# Mutating a helical minibinder against a DUF2116 Zn-ribbon protein

An arginine on one of the target's helices stood out at the binding site, where a tyrosine and two acidic side chains of the starting binder met it. The target was a DUF2116 family Zn-ribbon domain-containing protein from Bacteroidota, and the binder was a 63-residue, two-helix miniprotein.

Target sequence: MAGNCLECGVELFGRKDKKYCSDHCRNTHHNRQNSYETNYIRKVNGILRKNRRILESIAPKGKGKTKKENLQKAGFDFAYYTNTYTTKENKTYYYCYDYAYLDIDKGWYAIVKKKEWVD

Starting binder: ESIIEIFSKIFDFLDKHKDKIIEEIEKRVKDPKEAQRLVNRVYDIYEKMEDILDELKEKLLKQ

The predicted pose of the binder on its target:
Amino acid sequence: MAGNCLECGVELFGRKDKKYCSDHCRNTHHNRQNSYETNYIRKVNGILRKNRRILESIAPKGKGKTKKENLQKAGFDFAYYTNTYTTKENKTYYYCYDYAYLDIDKGWYAIVKKKEWVD
Amino acid sequence: ESIIEIFSKIFDFLDKHKDKIIEEIEKRVKDPKEAQRLVNRVYDIYEKMEDILDELKEKLLKQ
């Protein structure tokens, strides 16, 4: 017994490794899986774009400080960033594209835009 | 109300409703290919609107 079609659930007959009852169901299932992956990527990018926008709104000139509470109220999601940079003093900057946030203790965060060519 | 505050409110409004629209599409549209097409269009529209709004905000702040 090969099991059940991964898309429509009907009982399968034949080879043990058979996964779909038809080419239609196989194509539908693959389309559904591709849609989930694409949507997830788009969702994560949306979260990252929102995070960046929140940081920019607080530090429109590229430098600023805020309380964690203010980030939370704005809907900032601390679990999502693009990359990090840790200094020799063991301070970690979390980047949402070209804006970074850094825990500076006592419930405060520093916000810094990625370095520009400036003296 | 500052330009930054006005745009922040606009972005918050768009973000909230984007998630709701996508949720309703996924609940109501049975054909997974059509549902994906509609969801992609929502993301495309939202991303374009955000890009345009970001550009407008930046230009207004330079005034």

All structures and changes in binding were computed by structure prediction, and none was measured experimentally. Each variant was compared with its parent, the best design at that point. Residues belong to the binder unless marked as the target's.

## Variant 1

With Asp15Arg + Glu47Ile + Glu50Arg, the modelled interface deteriorated sharply. In the parent, Asp15 formed a salt bridge with target Lys50, Glu47 with target Arg42, and Glu50 with target Arg49 and Arg53. The variant could not be placed reliably, probably because it lost these acids and brought positive charge to an already basic surface.

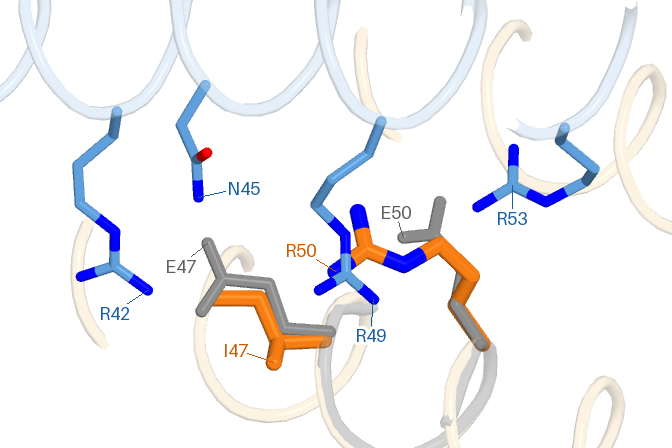
Glu47Ile and Glu50Arg overlaid on the parent's pose near target Arg42, Arg49 and Arg53, with old side chains gray, new ones orange and target residues blue. These views use one predicted model apiece and draw its polar contacts as dashes; the text counts only contacts that most of the models share.

## Variant 2

Phe11Leu + Lys18Arg + Glu47Ala left the modelled interface about the same, and the parent was retained. Leu11 lay against target Arg53 as phenylalanine had, and position 18 remained without a lasting contact. Ala47 gave up the salt bridge to target Arg42. The binder shifted, and a new pairing of Asp12 with target Arg53 may have helped offset the losses.

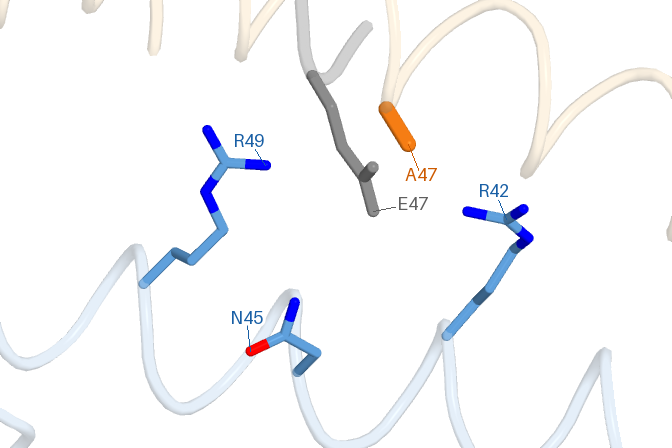
Glu47Ala beside target Arg42, Asn45 and Arg49.

## Variant 3

Tyr43Val alone made the modelled interface deteriorate. The tyrosine, on helix 2, had rested against target Arg42 and Lys43, whereas the valine variant had no dependable pose. A broad ring can cover the hydrocarbon stems of these side chains, which valine is probably too short to do.

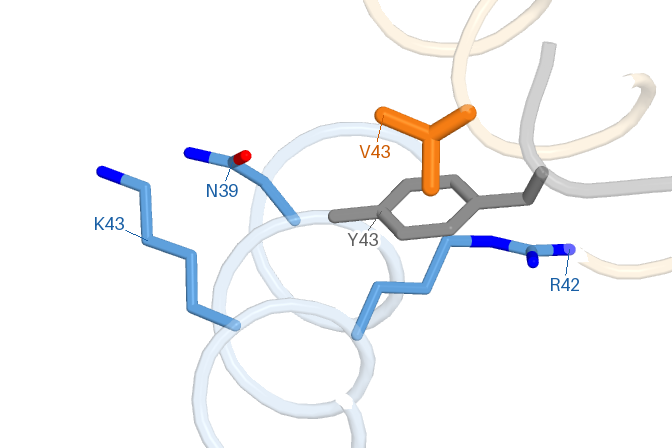
Tyr43Val with target Asn39, Arg42 and Lys43.

## Variant 4

After Pro32Lys + Gln36Asn + Asp44Ser, the modelled interface was essentially unchanged, so the parent stayed. Lys32 lost the proline's contact with target Arg32, and Ser44 only grazed target Arg42, the aspartate's salt-bridge partner. Asn36 made a backbone hydrogen bond with target Asn39 in place of the glutamine's bonds to target Ser35 and Asn39. New backbone hydrogen bonds between Asn40 and target Asn39 and Arg42 may have compensated.

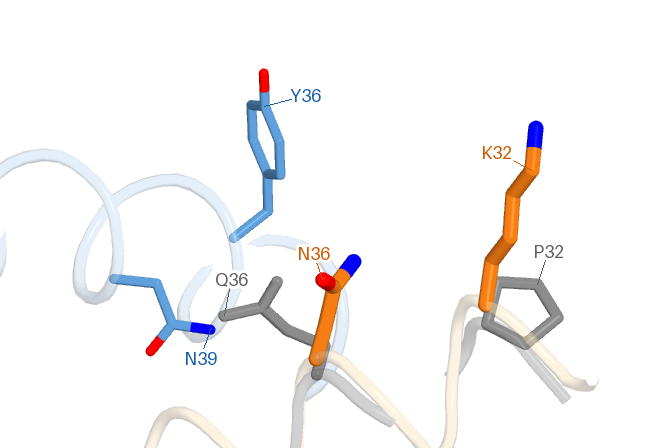
Gln36Asn and Pro32Lys near target Tyr36 and Asn39, with the parent overlaid on the new pose.

## Variant 5

The modelled interface improved with Lys33His + Gln36Asn, and this variant became the parent. Near the start of helix 2, Lys33 had merely brushed target Asn31, but His33 packed against target Arg32 and Tyr36 and hydrogen-bonded to the tyrosine. Asn36 kept the bonds to target Ser35 and Asn39 while also touching that ring. The closer fit around target Tyr36 plausibly explained the gain, though neither mutation was tested alone.

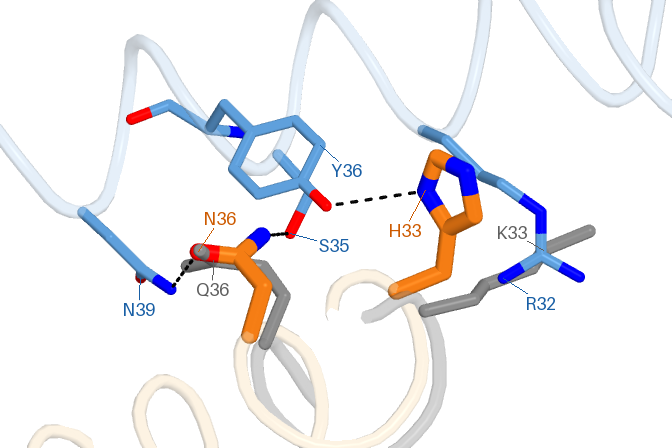
Gln36Asn and Lys33His with target Arg32, Ser35, Tyr36 and Asn39, the earlier binder overlaid on the new pose.

## Variant 6

Tyr43Arg + Glu47Lys + Asp51Asn caused a large deterioration of the modelled interface. The mutations removed the central ring and the acids paired with target Arg42 and Arg49, and no trustworthy pose emerged. Repulsion between the new basic residues and the target's own probably added to the cost.

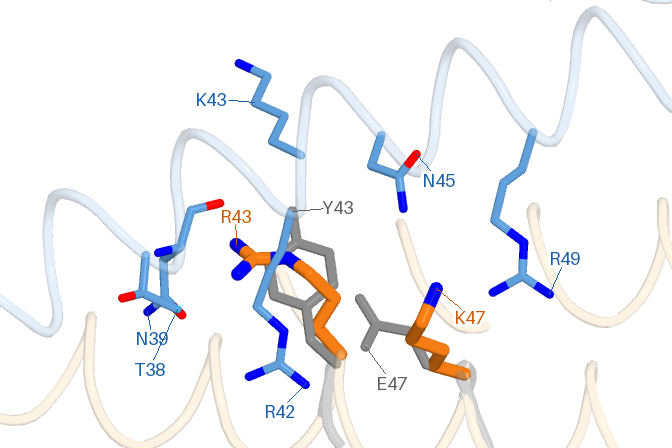
Tyr43Arg and Glu47Lys overlaid on the parent's pose near target Asn39, Arg42, Lys43 and Arg49.

## Variant 7

Under Asp44Asn + Glu58Phe, the modelled interface deteriorated. Asn44 lacked the charge that had paired with target Arg42, while Phe58 replaced an acid lying close to the like-charged target Glu56. The binder's placement became uncertain, and since serine had been tolerated at position 44 in variant 4, the lost salt bridge may not have been the whole cause.

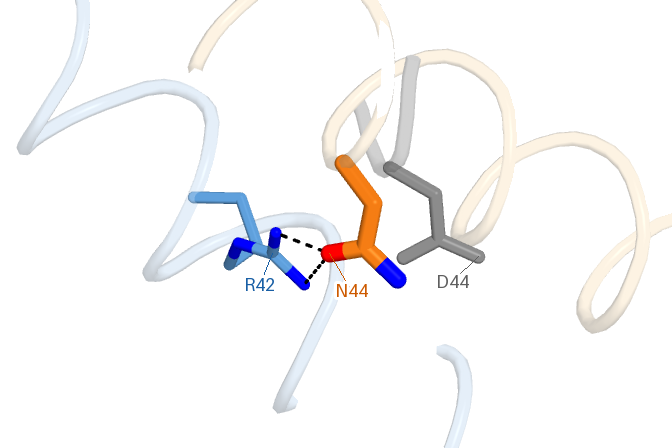
Asp44Asn next to target Arg42.

## Variant 8

For Asp15Arg + Asn36Arg + Glu50Asp, the modelled interface deteriorated steeply. Arginines replaced the partner of target Lys50 and the small amide beside target Tyr36, and the acid bridging target Arg49 and Arg53 was shortened. Charge repulsion was a likely contributor, but there was no reliable pose to confirm it.

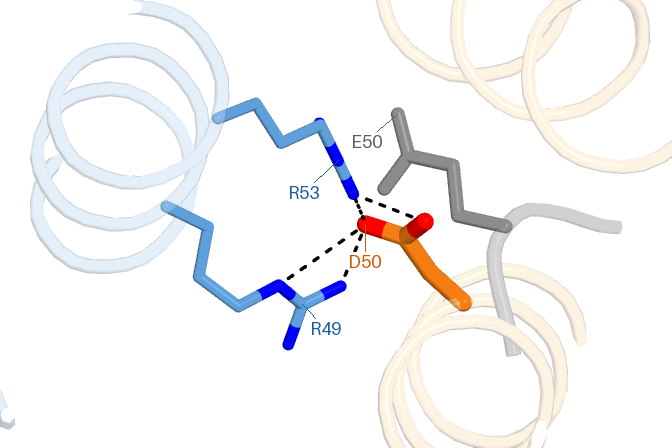
Glu50Asp with target Arg49 and Arg53.

## Variant 9

Ile4Ser + Asp15Leu + Glu47Arg led to a severe deterioration of the modelled interface. Ile4 had touched Pro60 in a target loop, and the two acids had paired with target Lys50 and Arg42. The variant found no convincing placement, possibly because it both lost nonpolar contact and reversed a charge facing an arginine.

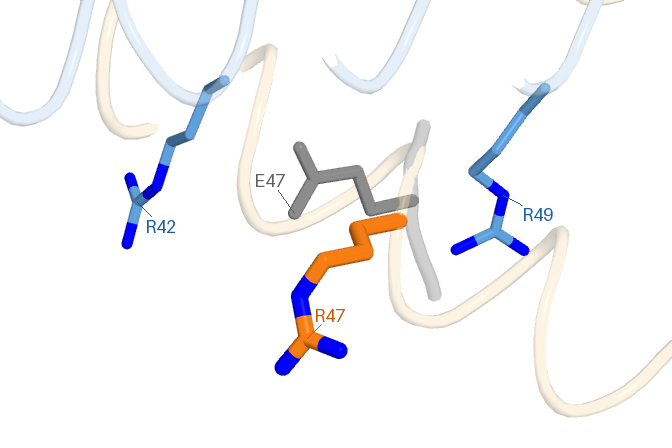
Glu47Arg near target Arg42 and Arg49.

## Variant 10

The modelled interface deteriorated greatly with Tyr43Ser + Glu50Asp + Lys57Arg. Two mutations kept the charges that had paired with target Arg49, Arg53 and Glu56, while serine removed the ring lying on target Asn39, Arg42 and Lys43. The pose was unresolved. Given the result with valine, loss of the ring was the leading suspect.

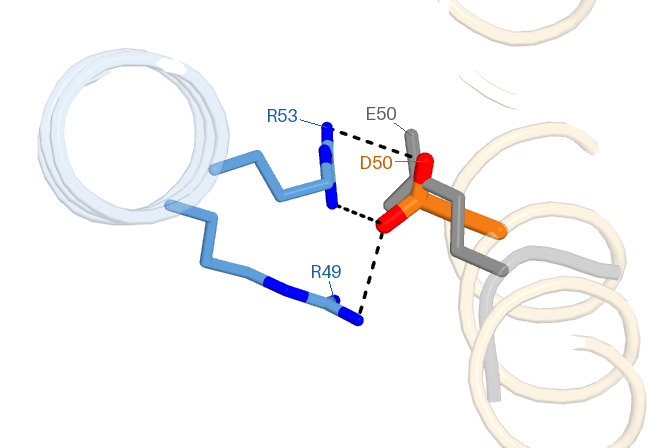
Glu50Asp beside target Arg49 and Arg53.

## Variant 11

On introducing Phe11Arg + Asp51Ser, the modelled interface deteriorated heavily. Phe11 had covered target Arg53, and Asp51 had formed a salt bridge with target Arg49. No credible pose remained. Leucine had been accommodated at position 11, suggesting that this spot suited a nonpolar side chain better than a positive one, although Ser51 may have shared the blame.

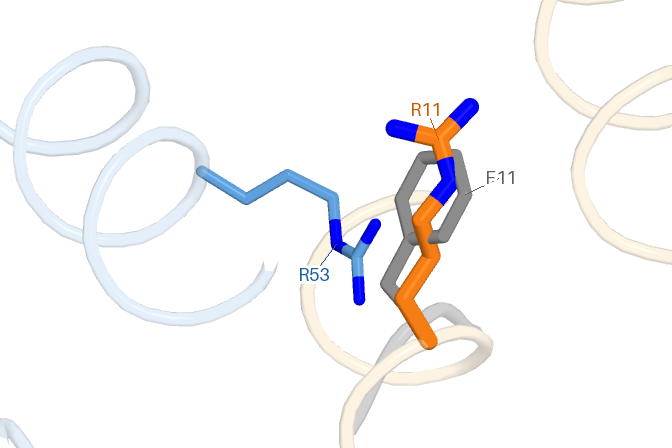
Phe11Arg next to target Arg53.

## Variant 12

Ile4Tyr + Asn40Ser + Asp54Glu improved the modelled interface and was carried forward. Tyr4, early in helix 1, kept the contact with target Pro60 and extended it to target Glu56. Ser40 retained a hydrogen bond to target Arg42 but not to target Asn39. Glu54 lost the aspartate's salt bridges to target Arg49 and Arg53 and sat near target Glu56, leaving the larger ring as the likeliest source of the gain.

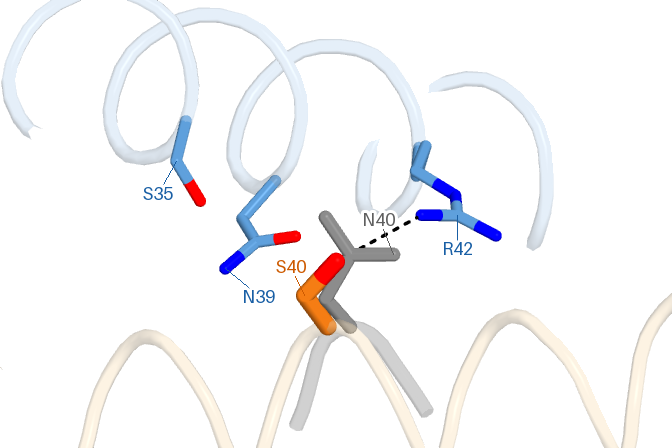
Asn40Ser with target Ser35, Asn39 and Arg42.

## Variant 13

With Glu1Gln + Ser8Leu + Val39Ile, the modelled interface improved, giving a new parent. Position 1 made no persistent contact before or after. Ser8 had made none either, but Leu8 settled against target Arg53, Ile54 and Ser57, and Ile39 packed on target Asn39, which valine had scarcely reached. The added nonpolar contact apparently outweighed the loss of hydrogen bonds from Pro32 and Asn36.

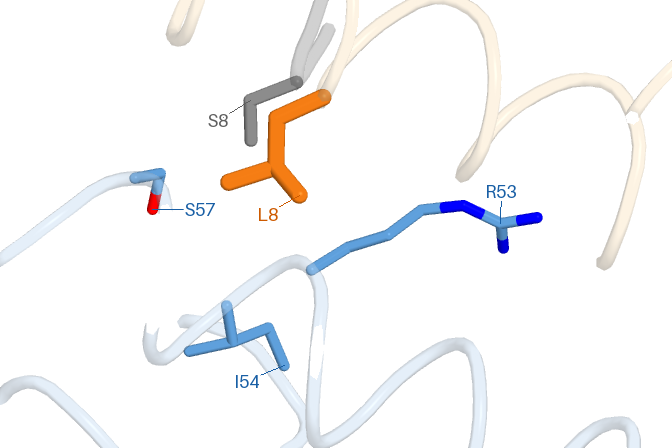
Ser8Leu against target Arg53, Ile54 and Ser57.

## Variant 14

Asp12Leu improved the modelled interface and was adopted. The aspartate had hardly touched target Lys50, whereas leucine packed against it, one helical turn from Leu8. With Asp15 already supplying a counter-charge, position 12 was probably better used to cover the lysine's hydrocarbon stem.

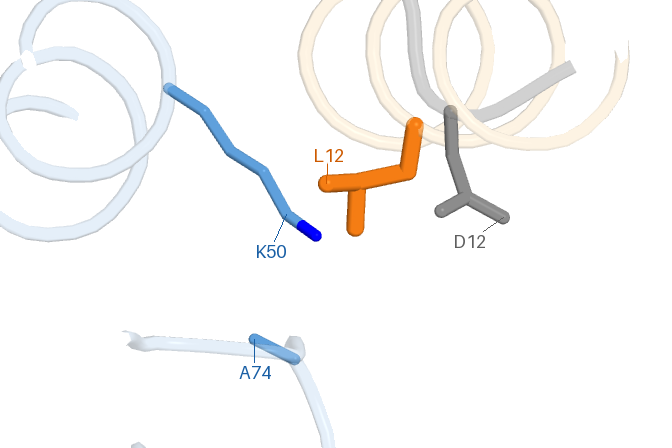
Asp12Leu with target Lys50 and Ala74.

## Variant 15

Asp44Leu produced a major deterioration of the modelled interface. The salt bridge to target Arg42 disappeared, and leucine made no stable contact in its place. The binder moved, and Tyr4 lost its packing on target Glu56 and Pro60. Together with the tolerated serine, this suggested that a bulky nonpolar group was a poor match beside the arginine's charged tip.

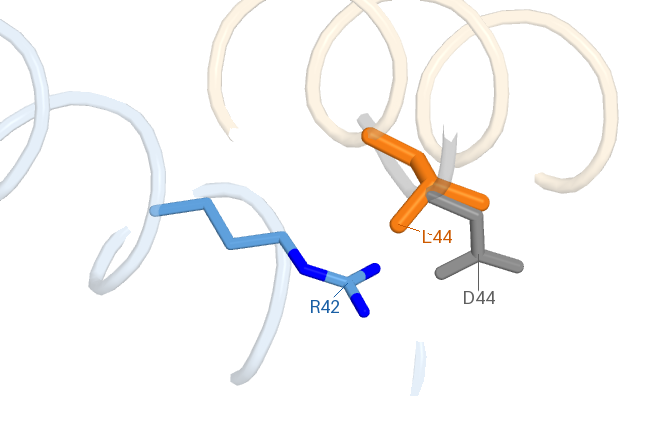
Asp44Leu near target Arg42.

## Variant 16

The modelled interface deteriorated sharply with Arg41Ile. Neither side chain at this helix 2 position held a contact with the target, yet Tyr4 left target Glu56 and Pro60, and Leu8 left target Arg53. The contacts did not explain this distant effect.

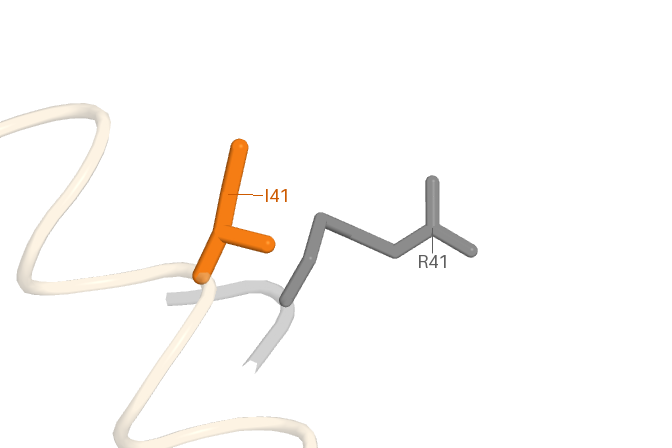
Arg41Ile, with no target residue near enough to be drawn.

## Variant 17

Following Asp44Gly + Glu54Asp + Glu58Arg, the modelled interface deteriorated. Asp54 paired with target Arg49 and Arg53, where glutamate had paired only with the latter, and neither it nor Arg58 kept the like-charge contact with target Glu56. However, Gly44 lost the salt bridge to target Arg42, and Tyr4 and Leu8 lost packing. Glycine's tendency to loosen helices may have contributed.

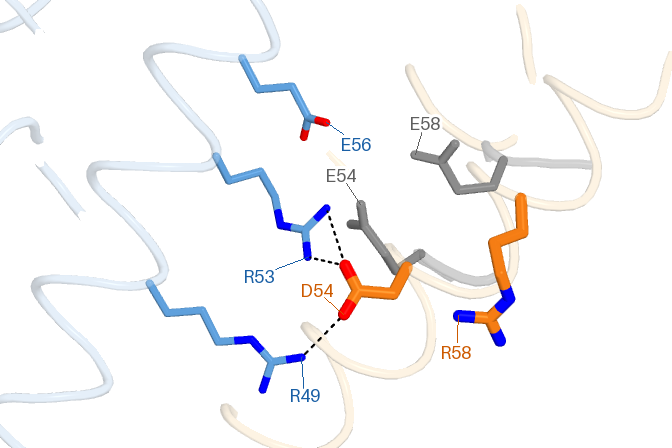
Glu54Asp and Glu58Arg with target Arg49, Arg53 and Glu56.

## Variant 18

Leu61Ala caused the modelled interface to deteriorate substantially. This position, near the end of helix 2, had no regular target contact in either form, but the pose shifted and Tyr4 and Leu8 lost packing. The leucine may have braced the two helices, though its target contacts offered no explanation.

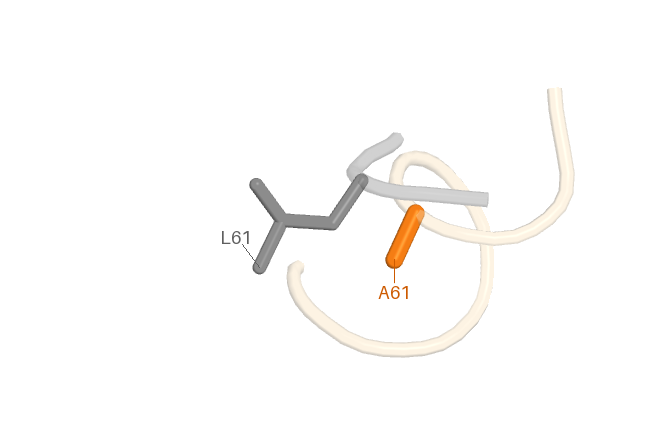
Leu61Ala, with the parent overlaid on the new pose and no target residue close enough to show.

## Variant 19

With Asp31Ser, the modelled interface deteriorated by a wide margin. Neither residue in the loop between the helices engaged the target consistently. Tyr4 again lost target Glu56 and Pro60, and Leu8 lost target Ile54, for reasons the contacts did not reveal.

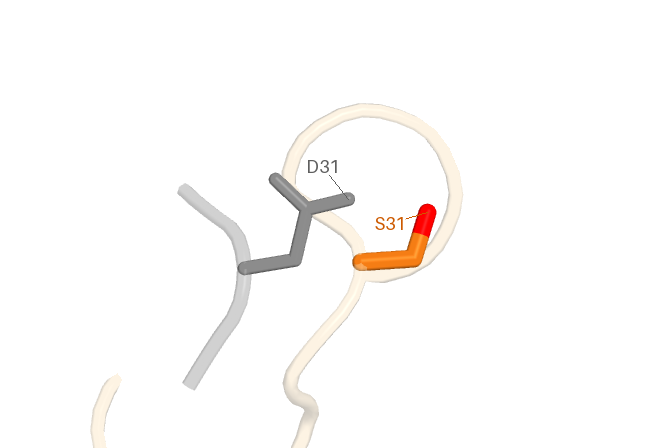
Asp31Ser, with no target residue within drawing range.

## What the predictions favored

Variant 14 was the best design, with a confidently predicted interface far better than the starting one. It carried Glu1Gln + Ile4Tyr + Ser8Leu + Asp12Leu + Lys33His + Gln36Asn + Val39Ile + Asn40Ser + Asp54Glu.

Final binder: QSIYEIFLKIFLFLDKHKDKIIEEIEKRVKDPHEANRLISRVYDIYEKMEDILEELKEKLLKQ

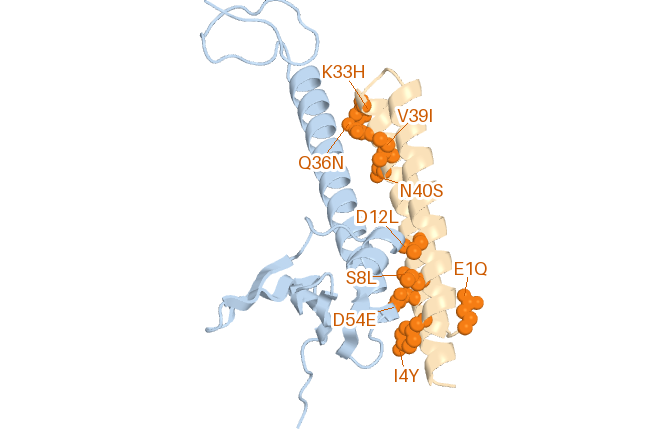
The final complex, with the target pale blue, the binder pale orange and side chains that differ from the start as orange spheres.

On helix 1, the predictions favored a strip of aromatic and nonpolar side chains: Tyr4 at target Pro60, Leu8 at target Ile54, Phe11 at target Arg53 and Leu12 at target Lys50. On helix 2, they favored His33 and Asn36 near target Arg32 and Tyr36, Ile39 at target Asn39, a small hydrogen-bonding Ser40 at target Arg42, and the ring of Tyr43 across target Arg42 and Lys43.

Around this packing, acids matched the basic surface: Asp15 for target Lys50, Asp44 and Glu47 for target Arg42, Asp51 for target Arg49, and Glu50 and Glu54 for target Arg53. Alanine at 47 and serine at 44 were each tolerated alongside other mutations, so not every salt bridge appeared essential.

The predictions disfavored a small side chain at 43, leucine at 44, and combinations placing positive charge at 11, 15, 36, 43, 47 or 50. They also favored keeping Asp31, Arg41 and Leu61, whose replacement was costly even though they made no lasting contact with the target.